# Designing a minibinder against a DUF2750 protein

A methionine on a short helix marked the binding site of the target, a DUF2750 domain-containing protein from Bacteroidales. With nearby leucine and valine side chains, it formed a nonpolar patch bordered by charged residues. All structures and binding outcomes described here were computed rather than measured.

Target sequence: MNRQEFIDRIIEIAESQGFSVSTEINGDDVEFTFSQYTDFGQDFCFWATMQNYDIYTLIEEVDNYYEGYDPDEEAMLWVGPDGHGKNGAPYRLTDVVKDMEQCEQMIKNLSDALSEANNKEILWEQPNS

Starting minibinder, 81 residues: QTLEEALDDLRARVQRAQAEKAAAGGDAELSPEAMLNIFFGLREAAKEAETEEEKERVLQILGQLGSPEAVDYARYYFNRR

Co-folded model of the target and the binder:
Amino acid sequence: MNRQEFIDRIIEIAESQGFSVSTEINGDDVEFTFSQYTDFGQDFCFWATMQNYDIYTLIEEVDNYYEGYDPDEEAMLWVGPDGHGKNGAPYRLTDVVKDMEQCEQMIKNLSDALSEANNKEILWEQPNS
Amino acid sequence: QTLEEALDDLRARVQRAQAEKAAAGGDAELSPEAMLNIFFGLREAAKEAETEEEKERVLQILGQLGSPEAVDYARYYFNRR
Repeated sequence: MNRQEFIDRIIEIAESQGFSVSTEINGDDVEFTFSQYTDFGQDFCFWATMQNYDIYTLIEEVDNYYEGYDPDEEAMLWVGPDGHGKNGAPYRLTDVVKDMEQCEQMIKNLSDALSEANNKEILWEQPNS
Repeated sequence: QTLEEALDDLRARVQRAQAEKAAAGGDAELSPEAMLNIFFGLREAAKEAETEEEKERVLQILGQLGSPEAVDYARYYFNRR
């Protein structure tokens, strides 16, 4: 599998979980930007970098983001002075928290999907090692 | 920090928010800054509130604010923790 085919495979996996994906290639590193609208209409977006075309670095970064994600803190930032709620979004705080819990689940879905595909692709990529 | 210290802090935050609400006409929604301040106080009190009686004390303080939204959030927070 060449480098572009590897990137396309990762994009396909993320798209299967509902994400739109863009990429920026910087030498041996690929920065993925994953985005998906929530049910409340938030344009949720985050990025993660795969270093040296090592899928484990991407999985680790997504998994770390999931583990550090706190829906209550994200909701507080949303309703704070710089957040979307200041501009008249008709969200109850509980609904904002539920929206951020959806974002948390999206991150977990991606982490799980990448890990599963990697387990299968380890067996599939044995000719390259 | 003890539960009593966290509750006293939350009461002070609620009192400041009540004063802001009264200055804005009594029926005004809390500012984002006031809501954030209340939620920080709530999180600290919630760390110390372990029993249902202790959680009810937190809810009683928030109820004095007159904001059903604050009470609803606190109940949702406790149900997940």

From binder helix 2, L36 and F39 lay against target M76, while R43 formed salt bridges with target D70 and E73. From helix 4, Y73 and Y76 together covered target L93, T94, V97, K98 and E101. Each variant was made from the best design so far, called the reference, and compared with it.

## Variant 1: P32R, F40E and E69D

P32R, F40E and E69D together were predicted to improve binding. Binder P32 had rested on target G80, whereas the longer arginine hydrogen-bonded to the backbone of target G85. E40 gained a contact with target M76, and D69 traded contacts with target L93 for a salt bridge to R92. All three mutations were carried forward, their separate contributions unknown.

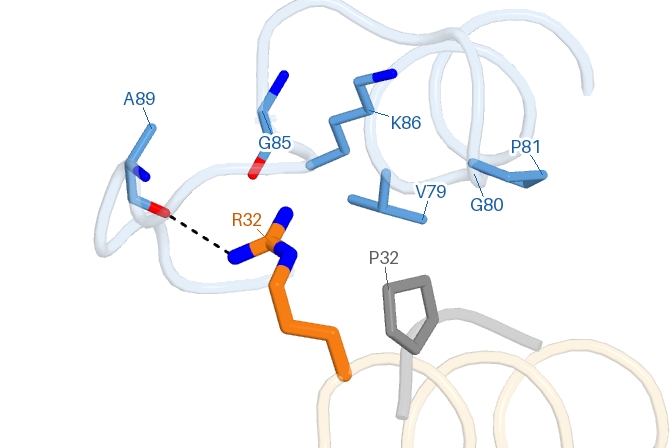
P32R near target G80, P81 and G85, with the old side chain in gray, the new one in orange and target residues in blue. Here and below, any dashes link polar atoms that lie close in one sampled model; the description keeps to bonds found in a majority of the models.

## Variant 2: E29P, L36I and R43M

With E29P, L36I and R43M, predicted affinity was essentially unchanged. Binder position 29 made no lasting contact, and position 36 shifted from target M76 to V79. M43 gave up the arginine's salt bridges but still touched target D72 and M76. New packing of binder F39 against target A75 and V79 may have offset any loss. The reference was retained.

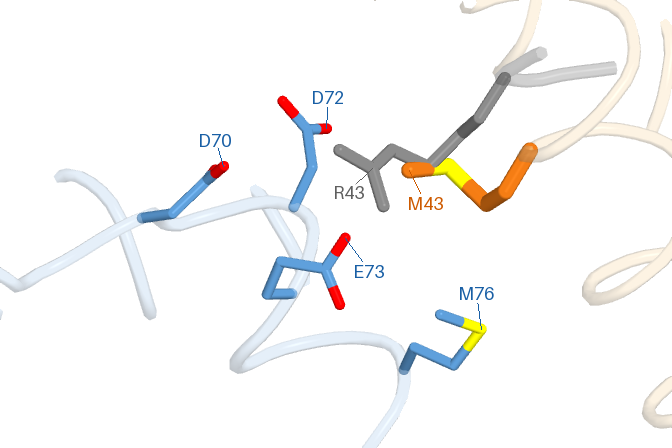
R43M beside target D70, D72, E73 and M76.

## Variant 3: M35L and L36H

The pair M35L and L36H was predicted to weaken binding greatly and was not kept. Binder M35 had lacked a steady partner, while L36 had touched target M76. A more polar histidine may have fitted poorly in this setting, but no reliable complex emerged to show it.

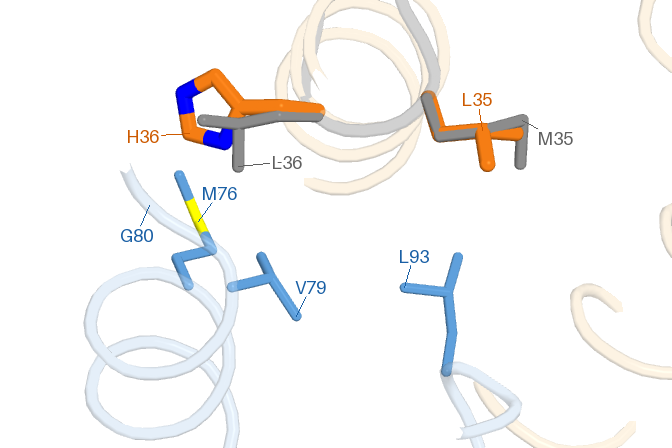
M35L and L36H laid onto the reference pose, near target M76, V79, G80 and L93.

## Variant 4: L36H and F39M

Combining L36H with F39M decreased predicted affinity sharply. Both original residues had packed against target M76, and F39 also against target L93. The variant could not be placed with confidence, perhaps because this nonpolar cluster was disturbed at two points, and it was discarded.

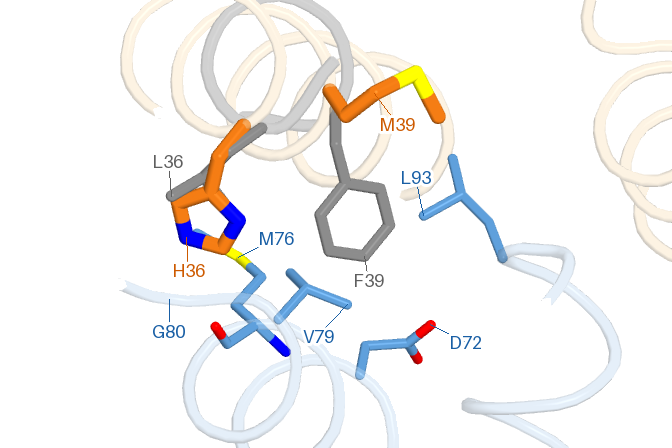
L36H and F39M laid onto the reference pose, near target M76, V79 and L93.

## Variant 5: M35Q, Y73E and R80Y

The variant carrying M35Q, Y73E and R80Y was expected to be a much weaker binder and was dropped. Its placement was uncertain. Binder Y73 had hydrogen-bonded to target D72 and covered L93 and V97, while binder R80 had paired with target D72 and E101. Adding a negative charge and removing a positive one plausibly suited this acidic edge poorly.

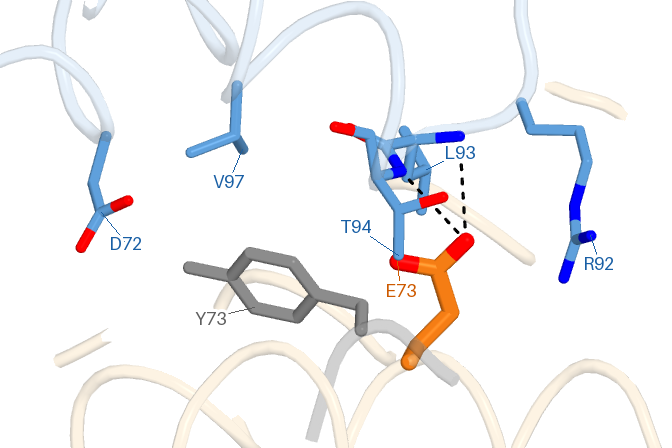
Y73E among target D72, L93 and V97.

## Variant 6: R43H and D69S

R43H with D69S was predicted to impair binding, so the reference stood. No dependable pose was found. The shorter, largely neutral replacements probably gave up salt bridges on both binder helices, from R43 to target D70 and E73 and from D69 to target R92, with little packing in return.

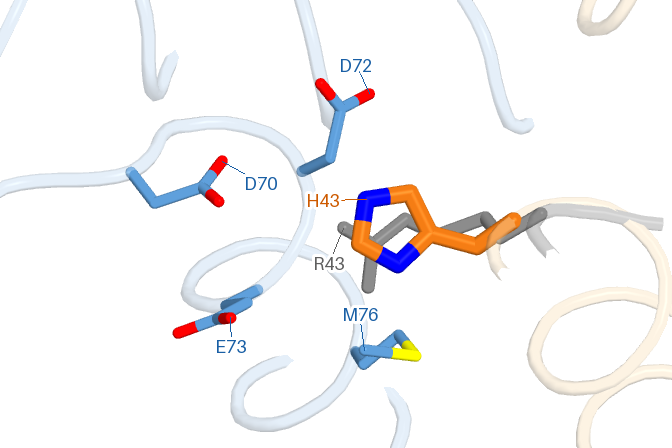
R43H beside target D70, D72, E73 and M76.

## Variant 7: R32K and Y73N

Predicted affinity decreased steeply with R32K and Y73N, and neither was kept. The bound arrangement was unresolved. Lysine may not have reproduced the hydrogen bond from binder R32 to target G85, and asparagine was probably too small to span target D72, L93 and V97 as the tyrosine had.

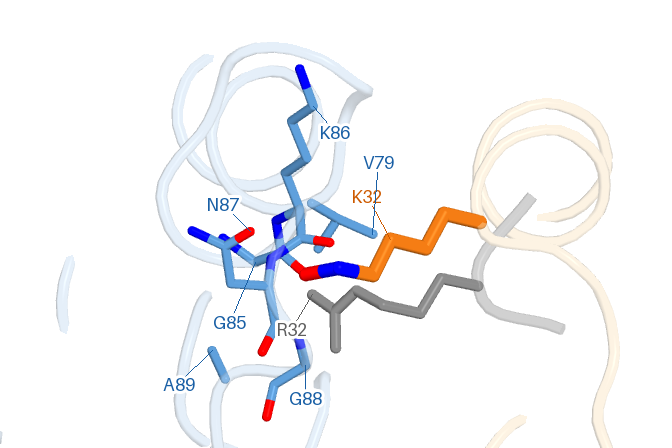
R32K near target V79, G85, K86 and N87.

## Variant 8: R43L and A70M

R43L and A70M were predicted to strengthen binding. Binder L43 lost the salt bridges but stayed against target D72 and M76, while M70 reached target L93, which alanine had not. Binder F39 added target A75 and V79, and binder L36 moved from target M76 to G80. Broader nonpolar packing apparently outweighed the lost charge pairs, and this variant became the reference.

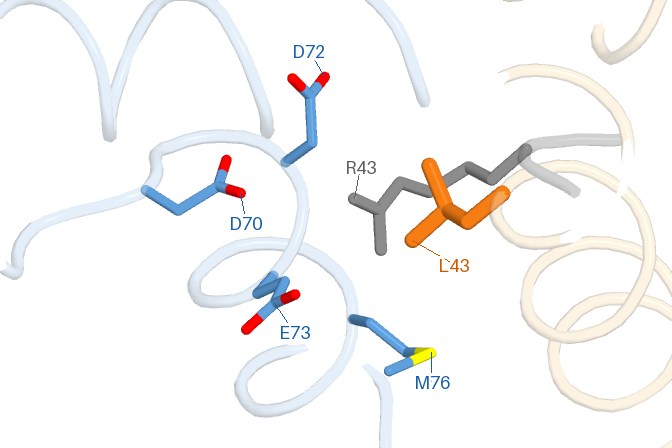
R43L beside target D70, D72, E73 and M76.

## Variant 9: F39V, M70W and Y77G

Together, F39V, M70W and Y77G were predicted to impair binding severely and were rejected. With no trustworthy pose, several causes remained possible. Valine could hardly cover target A75, M76, V79 and L93 as phenylalanine had, and tryptophan may have crowded target L93. Glycine removed a ring that had touched target D72 and may have loosened binder helix 4.

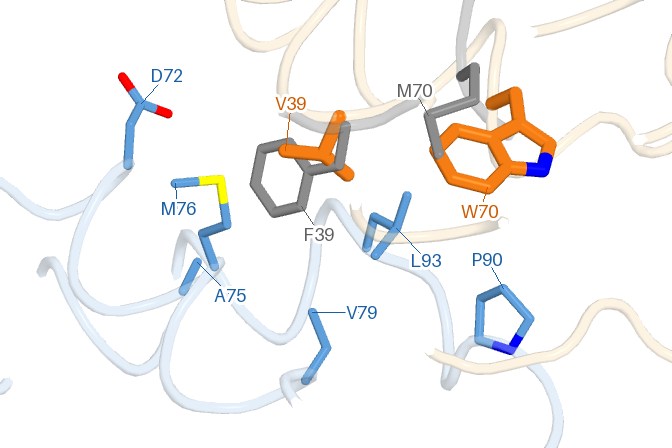
F39V and M70W near target A75, M76, V79 and L93.

## Variant 10: L42F

The single mutation L42F increased predicted affinity and was carried forward. Neither side chain made steady contact with the target, so direct contacts did not explain the gain. The larger ring may have adjusted the seating of helix 2: binder R32 gained packing and a backbone hydrogen bond at target G80, binder E33 met target P81, and binder F39 left target L93.

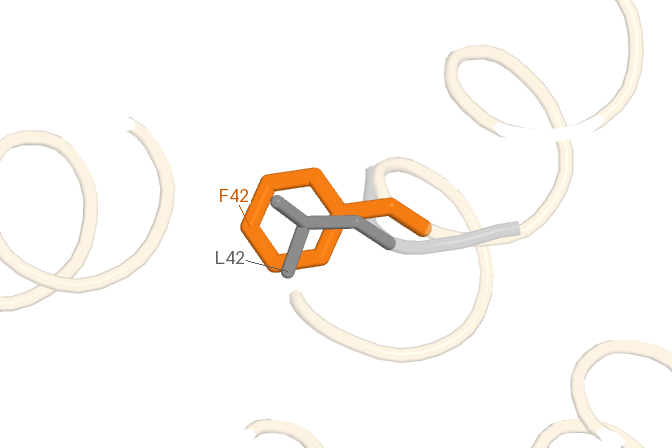
L42F, with no target residue close enough to be drawn.

## Variant 11: M35L and D69F

M35L and D69F gave what was expected to be a far weaker binder, and the reference stayed. By now binder M35 touched target L93, and binder D69 lay against target R92 and L93, hydrogen-bonding to the latter's backbone. A phenylalanine side chain cannot make that bond, a plausible cause, although no reliable pose supported it.

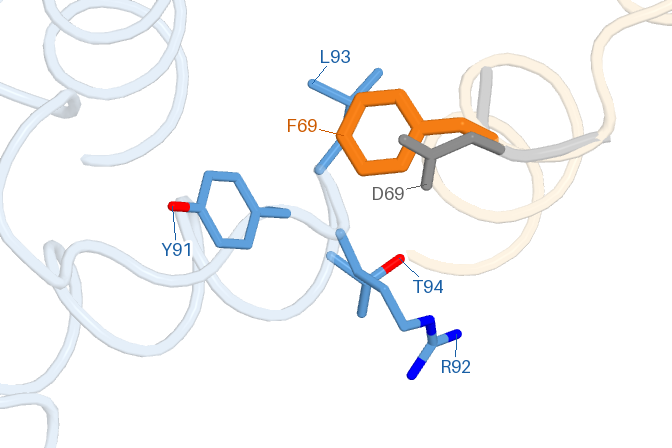
D69F laid onto the reference pose, near target Y91, R92, L93 and T94.

## Variant 12: M35L and L36H

On the current reference, M35L and L36H were predicted to improve binding, and both were kept. Binder L35 held target L93 and added V79, while binder H36 held target M76 and P81 and added G80. Binder E33 drew back from target P81.

The same pair had been strongly unfavorable in variant 3. The two backgrounds differed only by R43L, A70M and L42F, so one or more of these presumably positioned helix 2 to accept it. A mutation's effect can depend on the sequence around it.

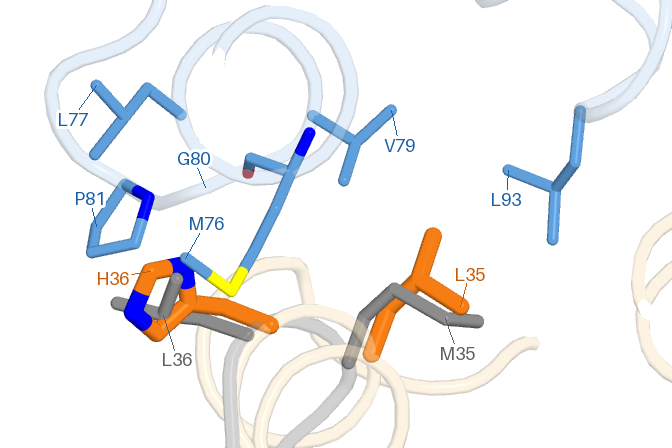
M35L and L36H near target M76, V79, G80, P81 and L93.

## Variant 13: Y73I and Y77R

Y73I and Y77R were predicted to weaken binding markedly and were set aside. Binder I73 touched target L93 and T94 but lost V97 and the hydrogen bond to target D72. Binder L35 and F39 also left target V79, and binder D69 lost its backbone hydrogen bond. A new salt bridge from R77 to target D72 evidently could not compensate.

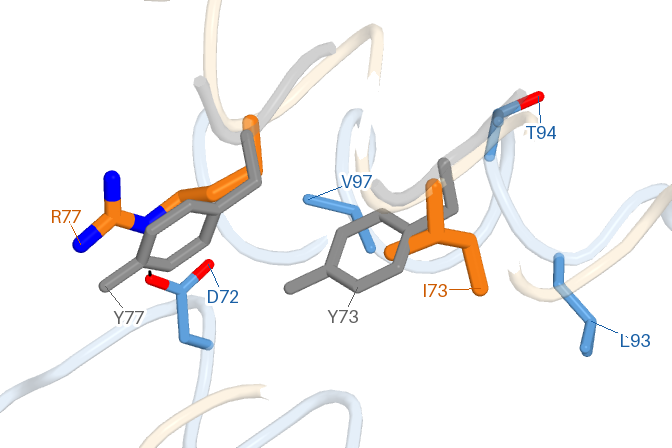
Y73I and Y77R among target D72, L93, T94 and V97.

## Variant 14: E40Q and Y76K

With E40Q and Y76K, predicted affinity decreased greatly, leaving the reference in place. Binder Y76 had lain across target T94, K98 and E101 and hydrogen-bonded to E101, whereas lysine kept only T94. Binder Q40 merely grazed target M76. Losing the broad ring seemed the larger cost, though the mutations were not tested separately.

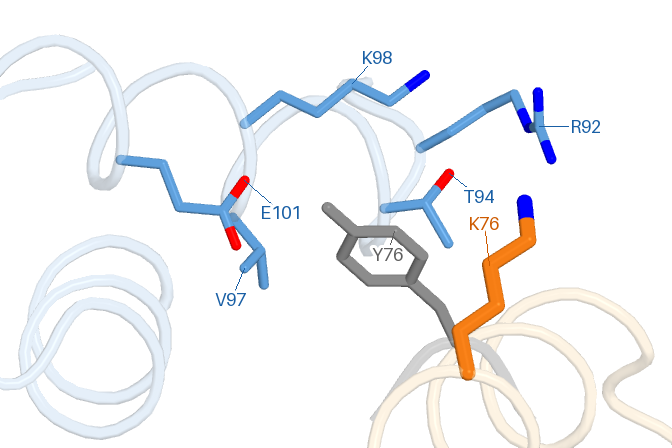
Y76K near target T94, V97, K98 and E101.

## Variant 15: R32P, L43M and D69E

The combination of R32P, L43M and D69E was predicted to impair binding substantially and was not adopted. Proline touched target G80 and P81 but could not donate the arginine's hydrogen bonds to the backbone of target W78 and G80. Binder M43 kept the leucine's partners, while binder E69 lost target R92 and binder L35 lost target L93. Any of these losses may have contributed.

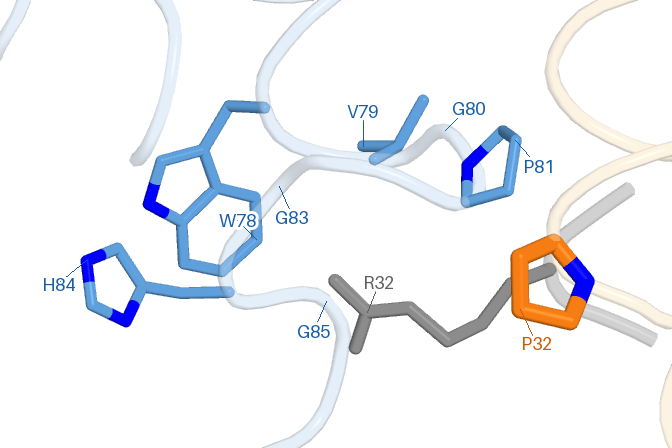
R32P beside target W78, V79, G80 and P81.

## Variant 16: R32P, E33D and H36I

The variant with R32P, E33D and H36I was expected to be a weaker binder and was not kept. Binder I36 retained the histidine's partners, and D33, like E33, only brushed target P81. The likelier causes were the missing backbone hydrogen bonds at binder position 32 and a lost salt bridge between binder D72 and target R92.

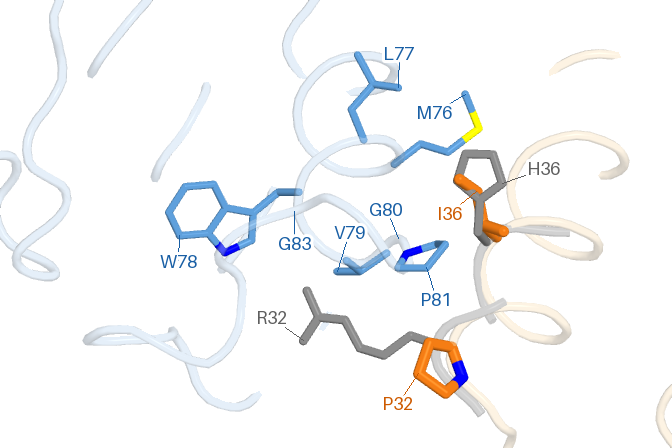
R32P and H36I near target M76, W78, G80 and P81.

## The final design and what the target favors

Variant 12 was the best design overall and was expected to be a much stronger binder than the start. It carried P32R, M35L, L36H, F40E, L42F, R43L, E69D and A70M.

Final sequence: QTLEEALDDLRARVQRAQAEKAAAGGDAELSREALHNIFEGFLEAAKEAETEEEKERVLQILGQLGSPDMVDYARYYFNRR

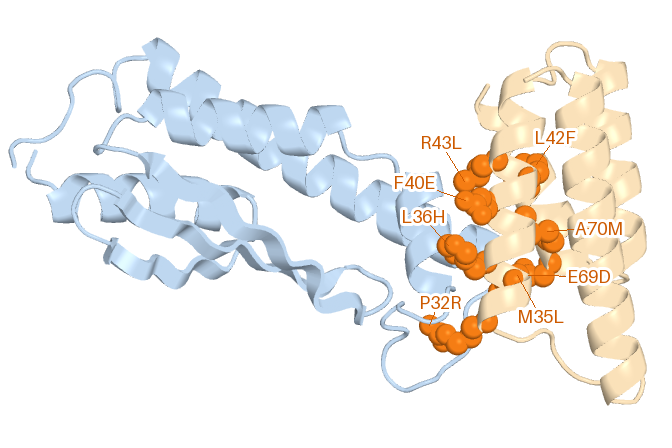
The final complex, with the target in pale blue, the binder in pale orange and side chains that differ from the start as orange spheres.

The predictions favored broad nonpolar coverage of target M76, V79 and L93, supplied by binder L35, F39, L43 and M70, with H36 and E40 alongside. Binder F42 appeared to help indirectly. At the rim, they favored side chains able to hydrogen-bond to the target backbone: arginine at binder position 32 and aspartate at 69. Binder tyrosines 73 and 76 combined ring packing with hydrogen bonds to target D72 and E101, respectively, and binder R80 paired with both acids.

The predictions disfavored variants that replaced the aromatic residues at binder positions 39, 73, 76 or 77, returned proline to 32, or put phenylalanine at 69, although each of these changes came with others. Salt bridges at position 43 were dispensable when packing grew, and the L35 and H36 pair was favored only once F42, L43 and M70 were present.